Target, molybdopterin adenylyltransferase: MSTGAADAGGLPATVVVASNRAAAGVYDDTTGPLIVTALEELGFTVGDPVVVPDGDPVRDAIAAAVAAGARLVLTTGGTGLTPTDRTPEATRALLEREVPGIAEAIRAHGLAKGVPTALLSRGLAGVVGACLVVNLPGSRGGVKDGLEVLRPVLVHAVEQVVGSDH

Starting minibinder, 69 residues: SNLDRKLTLEEIKEVAYYYLDEHGFSEKRSKKIVKEFGKFIEENGIVASKPKTQDYLDEFLEKRGLPFI

This is the structural model for those sequences.
Amino acid sequence: MSTGAADAGGLPATVVVASNRAAAGVYDDTTGPLIVTALEELGFTVGDPVVVPDGDPVRDAIAAAVAAGARLVLTTGGTGLTPTDRTPEATRALLEREVPGIAEAIRAHGLAKGVPTALLSRGLAGVVGACLVVNLPGSRGGVKDGLEVLRPVLVHAVEQVVGSDH
Amino acid sequence: SNLDRKLTLEEIKEVAYYYLDEHGFSEKRSKKIVKEFGKFIEENGIVASKPKTQDYLDEFLEKRGLPFI
Repeated sequence: MSTGAADAGGLPATVVVASNRAAAGVYDDTTGPLIVTALEELGFTVGDPVVVPDGDPVRDAIAAAVAAGARLVLTTGGTGLTPTDRTPEATRALLEREVPGIAEAIRAHGLAKGVPTALLSRGLAGVVGACLVVNLPGSRGGVKDGLEVLRPVLVHAVEQVVGSDH
Repeated sequence: SNLDRKLTLEEIKEVAYYYLDEHGFSEKRSKKIVKEFGKFIEENGIVASKPKTQDYLDEFLEKRGLPFI
């Protein structure tokens, strides 16, 4: 067993997919499963992705996951500039503390990889109770890039959110 | 989920269209891109599942200066 590998030890995580078409059942989501696999590789216990319409349903899905004991919520979709892209607003309504460096690093990574539209992502990251919440972009490429940023720090960040009274 | 199933050319074009629409491309732009992408797929004999189609489309657009996230 590699002593350098991070392992979430089965901590619960939830994936929220913001997509009107996927929520309506007329479009098979491909990003949720991608994220689930990545989180399982890090040792999280992850259920099926929660697929909801854009907007307030994203807020409600995040809140429900936190109430159910999730230690991590990753969202995908709804972070751009279209009128229906409201995931950041839905997320902000819940955040107690922001972790702006995560969102900044995801955007910077996209720019460094030659994806200038990374500038247009309005994704956030922060803390809701004992849960870390991170918005990922909706494209498969954007999700993969975001996961590259998160992979080396995600388990540590999730563990840190639980306060000093270990 | 049967996300490993290989798609027909028509299914590839449909997947590409809805992927672009979901990410804010207008109907006019989506149709134009899908036409060009479909030709690229056919000319190169590409066989793809739905996730691979979306991966190919991401790469196709990046090479043409139209990346998105």

The site is a patch of target loops and helices. Binder helix 1 meets target Ser19, Arg21 and Tyr27, helix 3 lies by target Thr30, Arg140 and Lys144, and the binder's tail rests against target Val115 to Ala118 and Pro137 to Ser139. Every complex here is a computed model, and every binding outcome is a prediction drawn from it, not a measurement. Each design is compared with the template, the best sequence so far.

The first design carries Y18F and P67Y. Binder Tyr18 lies against target Arg21 and Tyr27, while Pro67 touches target Val115 and Pro116 and hydrogen-bonds to Thr117 through its backbone. Predicted binding is about the same, so the template stays. Phe18 keeps both neighbours, and Tyr67 trades the Thr117 bond for one to the target Gly114 backbone, perhaps an even exchange.

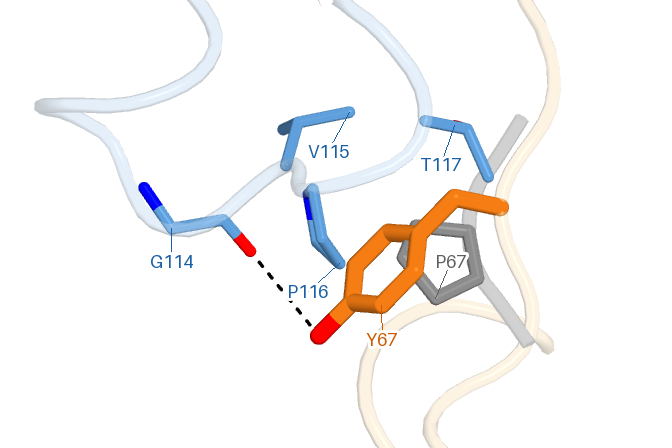
P67Y beside target Gly114 to Thr117, with the old side chain gray, the new one orange and target residues blue. Each close-up shows one of several predicted models, with close polar atoms joined by dashes; the description keeps to bonds found in a majority of the models.

D21L replaces a helix 1 aspartate that forms a salt bridge with target Arg21. The modelled interaction gets stronger, and this becomes the template. Leu21 hydrogen-bonds to that arginine through its backbone, and binder Lys50 gains a salt bridge to target Asp28. These shifts do not clearly explain why giving up the original charge pair helps.

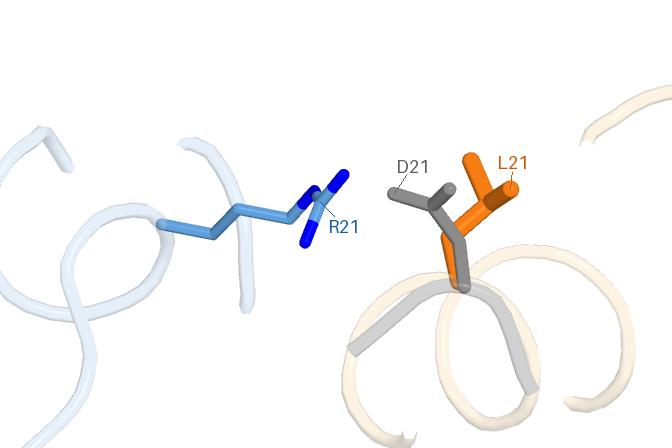
D21L beside target Arg21.

D55K reverses a helix 3 charge that pairs with target Arg140 and Lys144. It is predicted to weaken binding sharply. The model cannot place the binder reliably, but repulsion between lysine and those basic residues is a likely cause.

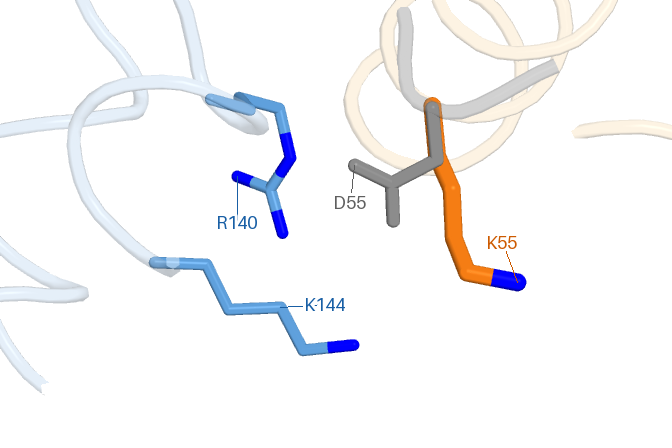
D55K with target Arg140 and Lys144.

E22M changes a helix 1 glutamate that hydrogen-bonds to target Ser19 and leans on Tyr27. The modelled interaction gets weaker. Methionine touches target Arg21 and Tyr27, but nonpolar contact apparently cannot replace the serine bond.

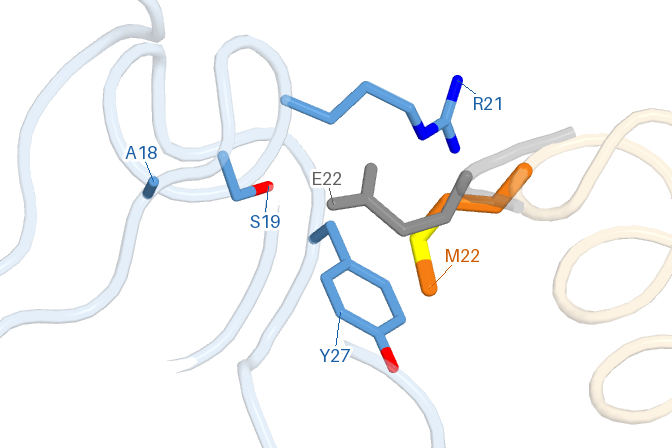
E22M among target Ser19, Arg21 and Tyr27.

Q54D and E62A come together in helix 3. Binder Gln54 hydrogen-bonds to target Tyr27 and Thr30 and rests on Arg140, while Glu62 touches target Val115. Predicted binding falls steeply. The new aspartate loses the Tyr27 bond and the alanine makes no lasting contact, so either loss could contribute.

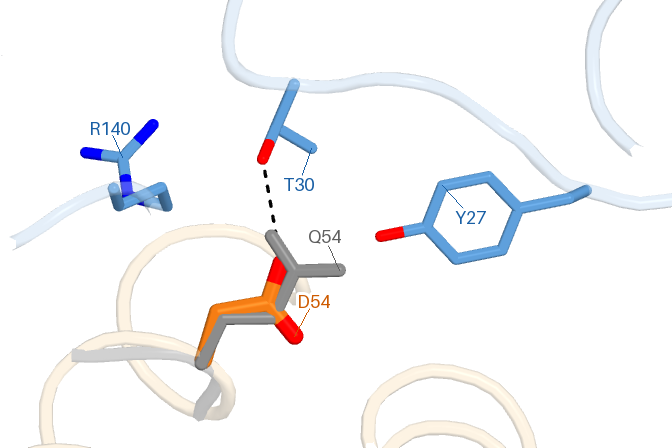
Q54D with target Tyr27, Thr30 and Arg140.

P51I replaces a helix 3 proline that sits on target Thr30 and makes a backbone hydrogen bond to Arg140. The mutation is predicted to weaken binding. Isoleucine keeps the Thr30 contact but loses the bond, suggesting that proline's rigid ring positions the backbone for it.

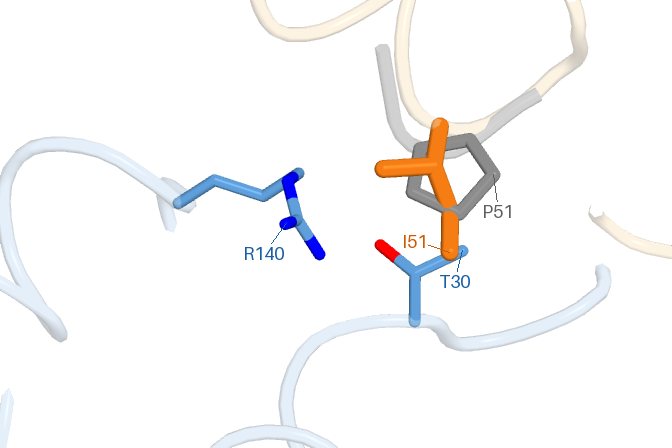
P51I near target Thr30 and Arg140.

In the tail, F68N changes a residue that touches target Ser139 and bonds to Thr117 through its backbone. The modelled interaction holds steady, and the template is kept. Asparagine leaves Ser139 but adds a side-chain hydrogen bond to Thr117, which may compensate.

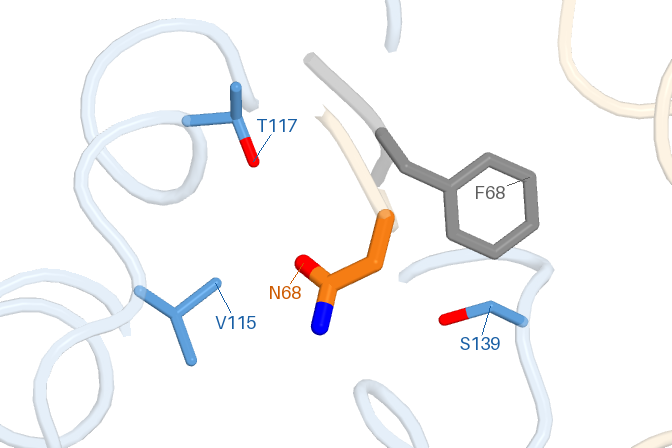
F68N among target Val115, Thr117 and Ser139.

The next design pairs E22D with E62R. Binder Glu22 contacts target Ser19 and Tyr27, and Glu62 contacts target Val115. Predicted binding hardly moves, and neither mutation is kept. Asp22 gives up those contacts for a salt bridge with target Arg21, while Arg62 stays on Val115 and pairs with target Asp145. Gains and losses may cancel.

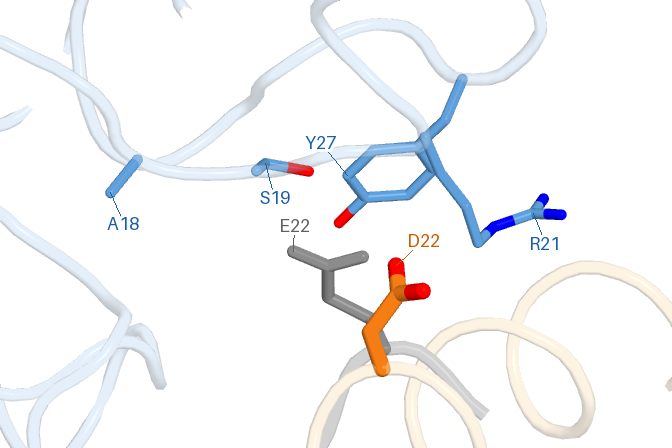
E22D with target Ser19, Arg21 and Tyr27.

L66H alters a binder loop residue with no persistent target contact. The modelled interaction is essentially unchanged, so leucine stays. Histidine finds no steady partner either, probably because the position lies outside the interface.

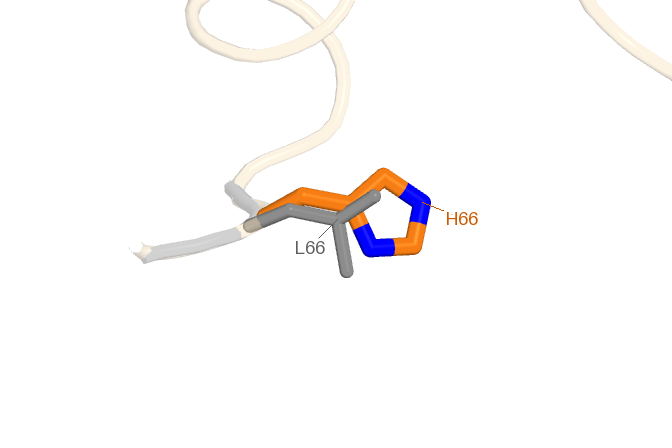
L66H, with no target residue close enough to draw.

Q54D now appears alone, replacing the glutamine bonded to target Tyr27 and Thr30. The modelled interaction gets weaker. Aspartate retains Thr30 and Arg140 but seems too short to reach Tyr27. The drop is smaller than with E62A included, which suggests that the alanine carries its own cost.

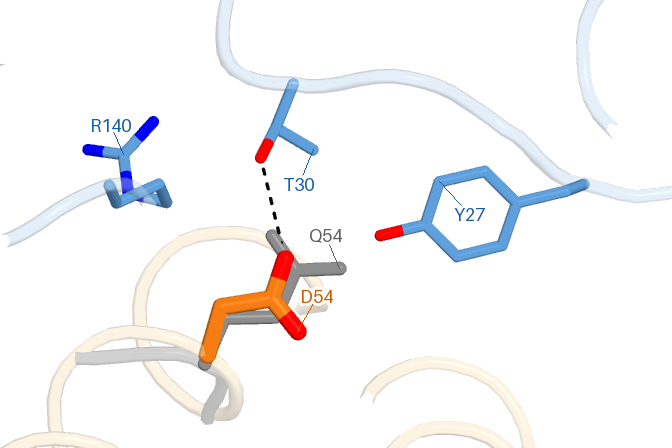
Q54D beside target Tyr27, Thr30 and Arg140.

Q54W puts tryptophan in the same spot among target Tyr27, Thr30 and Arg140. Binding is predicted to weaken greatly. No dependable bound arrangement emerges; the bulky ring plausibly crowds the site and cannot reproduce glutamine's hydrogen bonds.

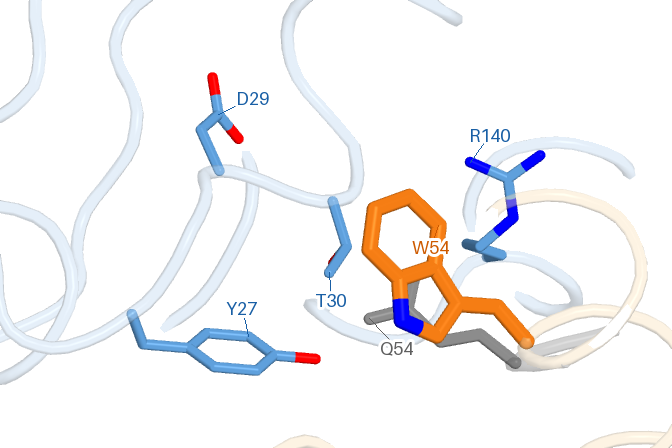
Q54W with target Tyr27, Asp29, Thr30 and Arg140.

G24R and E62K change a loop glycine that only grazes target Thr82 and the glutamate on target Val115. The pair is predicted to strengthen binding, and both enter the template. Arg24 forms salt bridges with target Asp54 and Asp85, hydrogen-bonds to Thr84 and lies along Thr82. Lys62 bonds to the target Lys113 backbone and touches Gly114 and Val115. Both long, basic side chains reach new partners, so either could account for the gain.

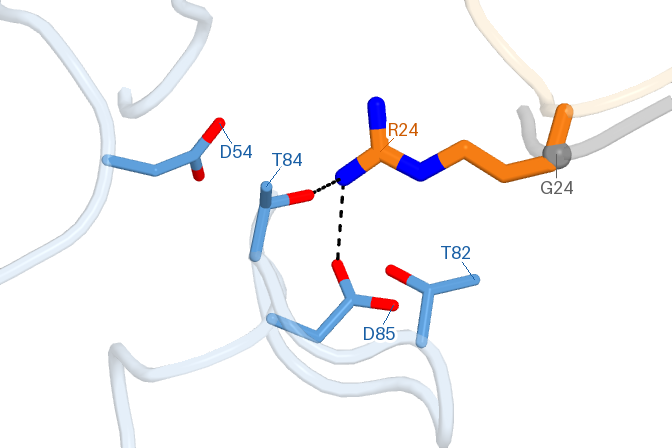
G24R among target Asp54, Thr82, Thr84 and Asp85.

Y18F is next combined with E22D. Binder Tyr18 skims target Arg21 and Tyr27, while Glu22 bonds to target Ser19, touches Tyr27 and here also pairs with Arg21. The modelled interaction gets much weaker. Both new residues retain only some contact with Arg21. Unlike in the E22D and E62R design, Asp22 has no salt bridge to offset the lost serine bond, which may matter, though this pair isolates neither mutation.

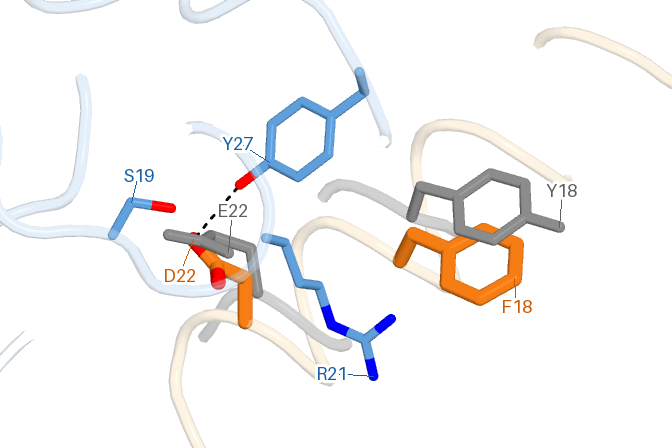
E22D and Y18F near target Ser19, Arg21 and Tyr27.

F68L swaps the tail phenylalanine resting on target Ser139 for leucine. The modelled interaction gets stronger, and the mutation joins the template. Leu68 touches the same serine, and binder Leu21 now settles against target Arg21. A smaller hydrophobic group may fit more easily, but the local contacts do not explain the gain.

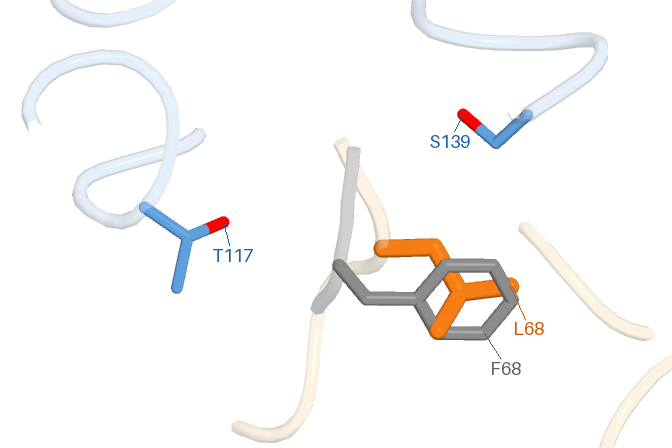
F68L beside target Thr117 and Ser139.

Y19R replaces a helix 1 tyrosine that hydrogen-bonds to the target Arg140 backbone. A large loss of binding is predicted, and the binder's placement becomes uncertain. Arginine probably forfeits that bond while bringing positive charge near another arginine.

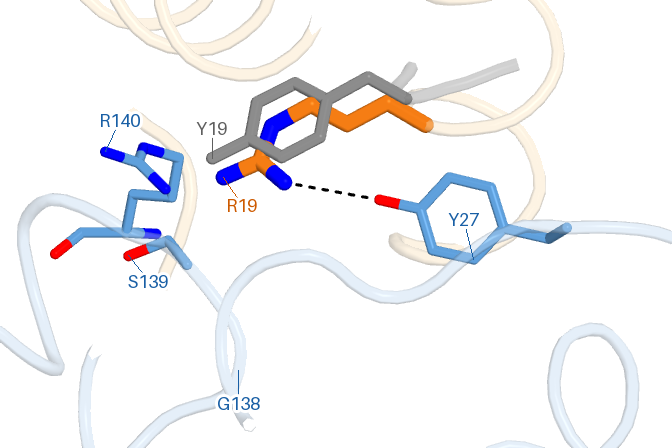
Y19R with target Tyr27 and Gly138 to Arg140.

H23R and I69Y are tested together. Binder His23 lies on target Gly138 and Ser139, while terminal Ile69 touches target Thr117, Ala118 and Pro137 and bonds to Ser139 through its backbone. Predicted binding stays level, and the template stands. Arg23 adds a bond to the target Gly138 backbone, and Tyr69 extends to target Val115, Ser121 and Gly142, but binder Leu68 loses its contact. The backbone bonds to Ser139 survive and may matter more than added bulk.

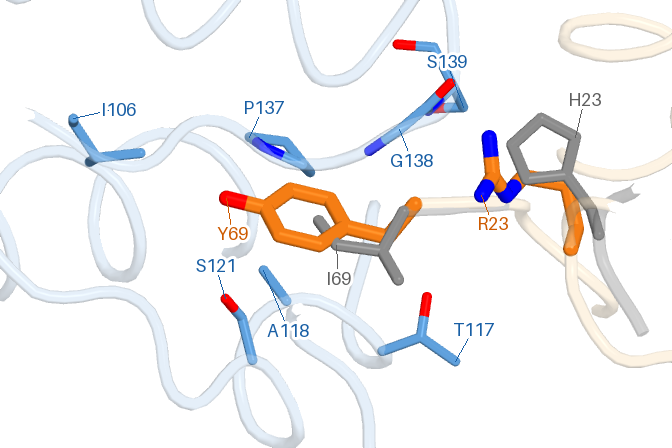
I69Y and H23R with target Thr117, Ala118, Ser121 and Pro137 to Ser139.

Y18F alone removes the hydroxyl from a ring that just brushes target Arg21 and Tyr27. There is no appreciable change in predicted binding, and tyrosine stays. Phe18 lightly touches target Val26 and Tyr27. The hydroxyl seems dispensable, pointing to E22D, or the combination, as the source of that pair's earlier loss.

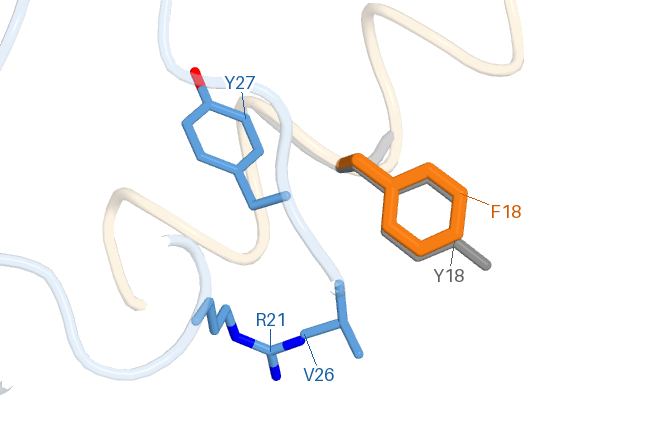
Y18F near target Arg21, Val26 and Tyr27.

P51Y and D55W replace the proline whose backbone bonds to target Arg140 and the aspartate paired with target Arg140 and Lys144. The modelled interaction gets far weaker. No reliable contacts can be read, but large rings in place of the proline and the acid probably disrupt the hold on this basic patch.

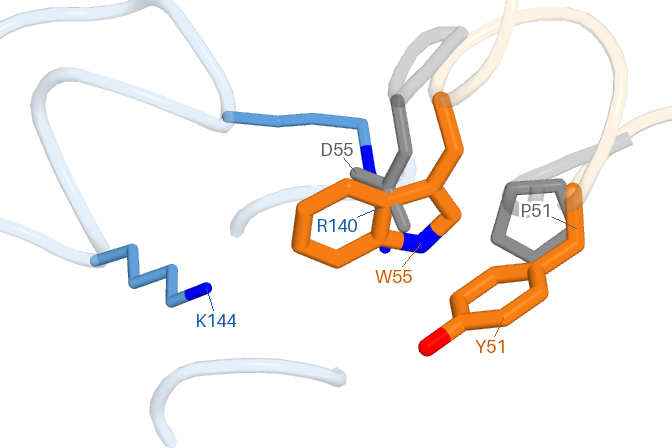
D55W and P51Y beside target Arg140 and Lys144.

The best design carries D21L, G24R, E62K and F68L. Its interface is modelled with confidence, and it is predicted to bind much more strongly than the start.

Final sequence: SNLDRKLTLEEIKEVAYYYLLEHRFSEKRSKKIVKEFGKFIEENGIVASKPKTQDYLDEFLKKRGLPLI

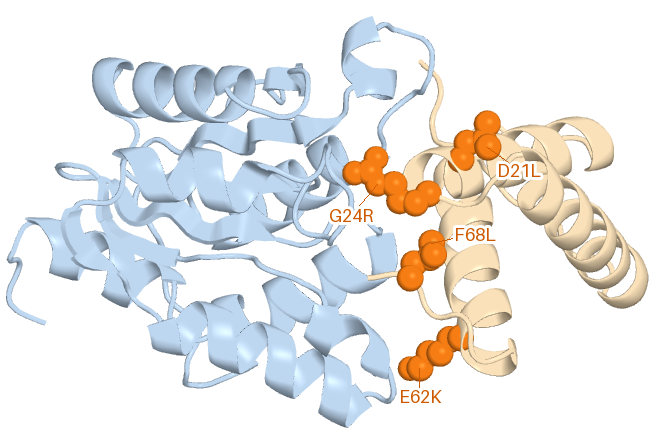
The final complex, with the target pale blue, the binder pale orange and side chains that differ from the start as orange spheres.

The predictions favor a binder built around target Arg140 and its neighbours. That means an acid at binder position 55 for target Arg140 and Lys144, proline at 51, tyrosine at 19, and glutamine at 54 to span target Tyr27 and Thr30. On helix 1 they also favor leucine at 21 and glutamate at 22, which reaches target Ser19. Arginine at 24, facing target Asp85, and lysine at 62, by the target Lys113 backbone, are favored as a pair. The tail does best with leucine at 68, and keeps the backbone of residue 69 bonded to target Ser139.

Binder positions 18 and 66 tolerate the substitutions tried singly, as do 23, 67 and 69 within paired mutations. The predictions argue against positive charge at 19 or 55, aspartate or tryptophan at 54, isoleucine at 51 and methionine at 22, and less certainly against aspartate at 22 or alanine at 62.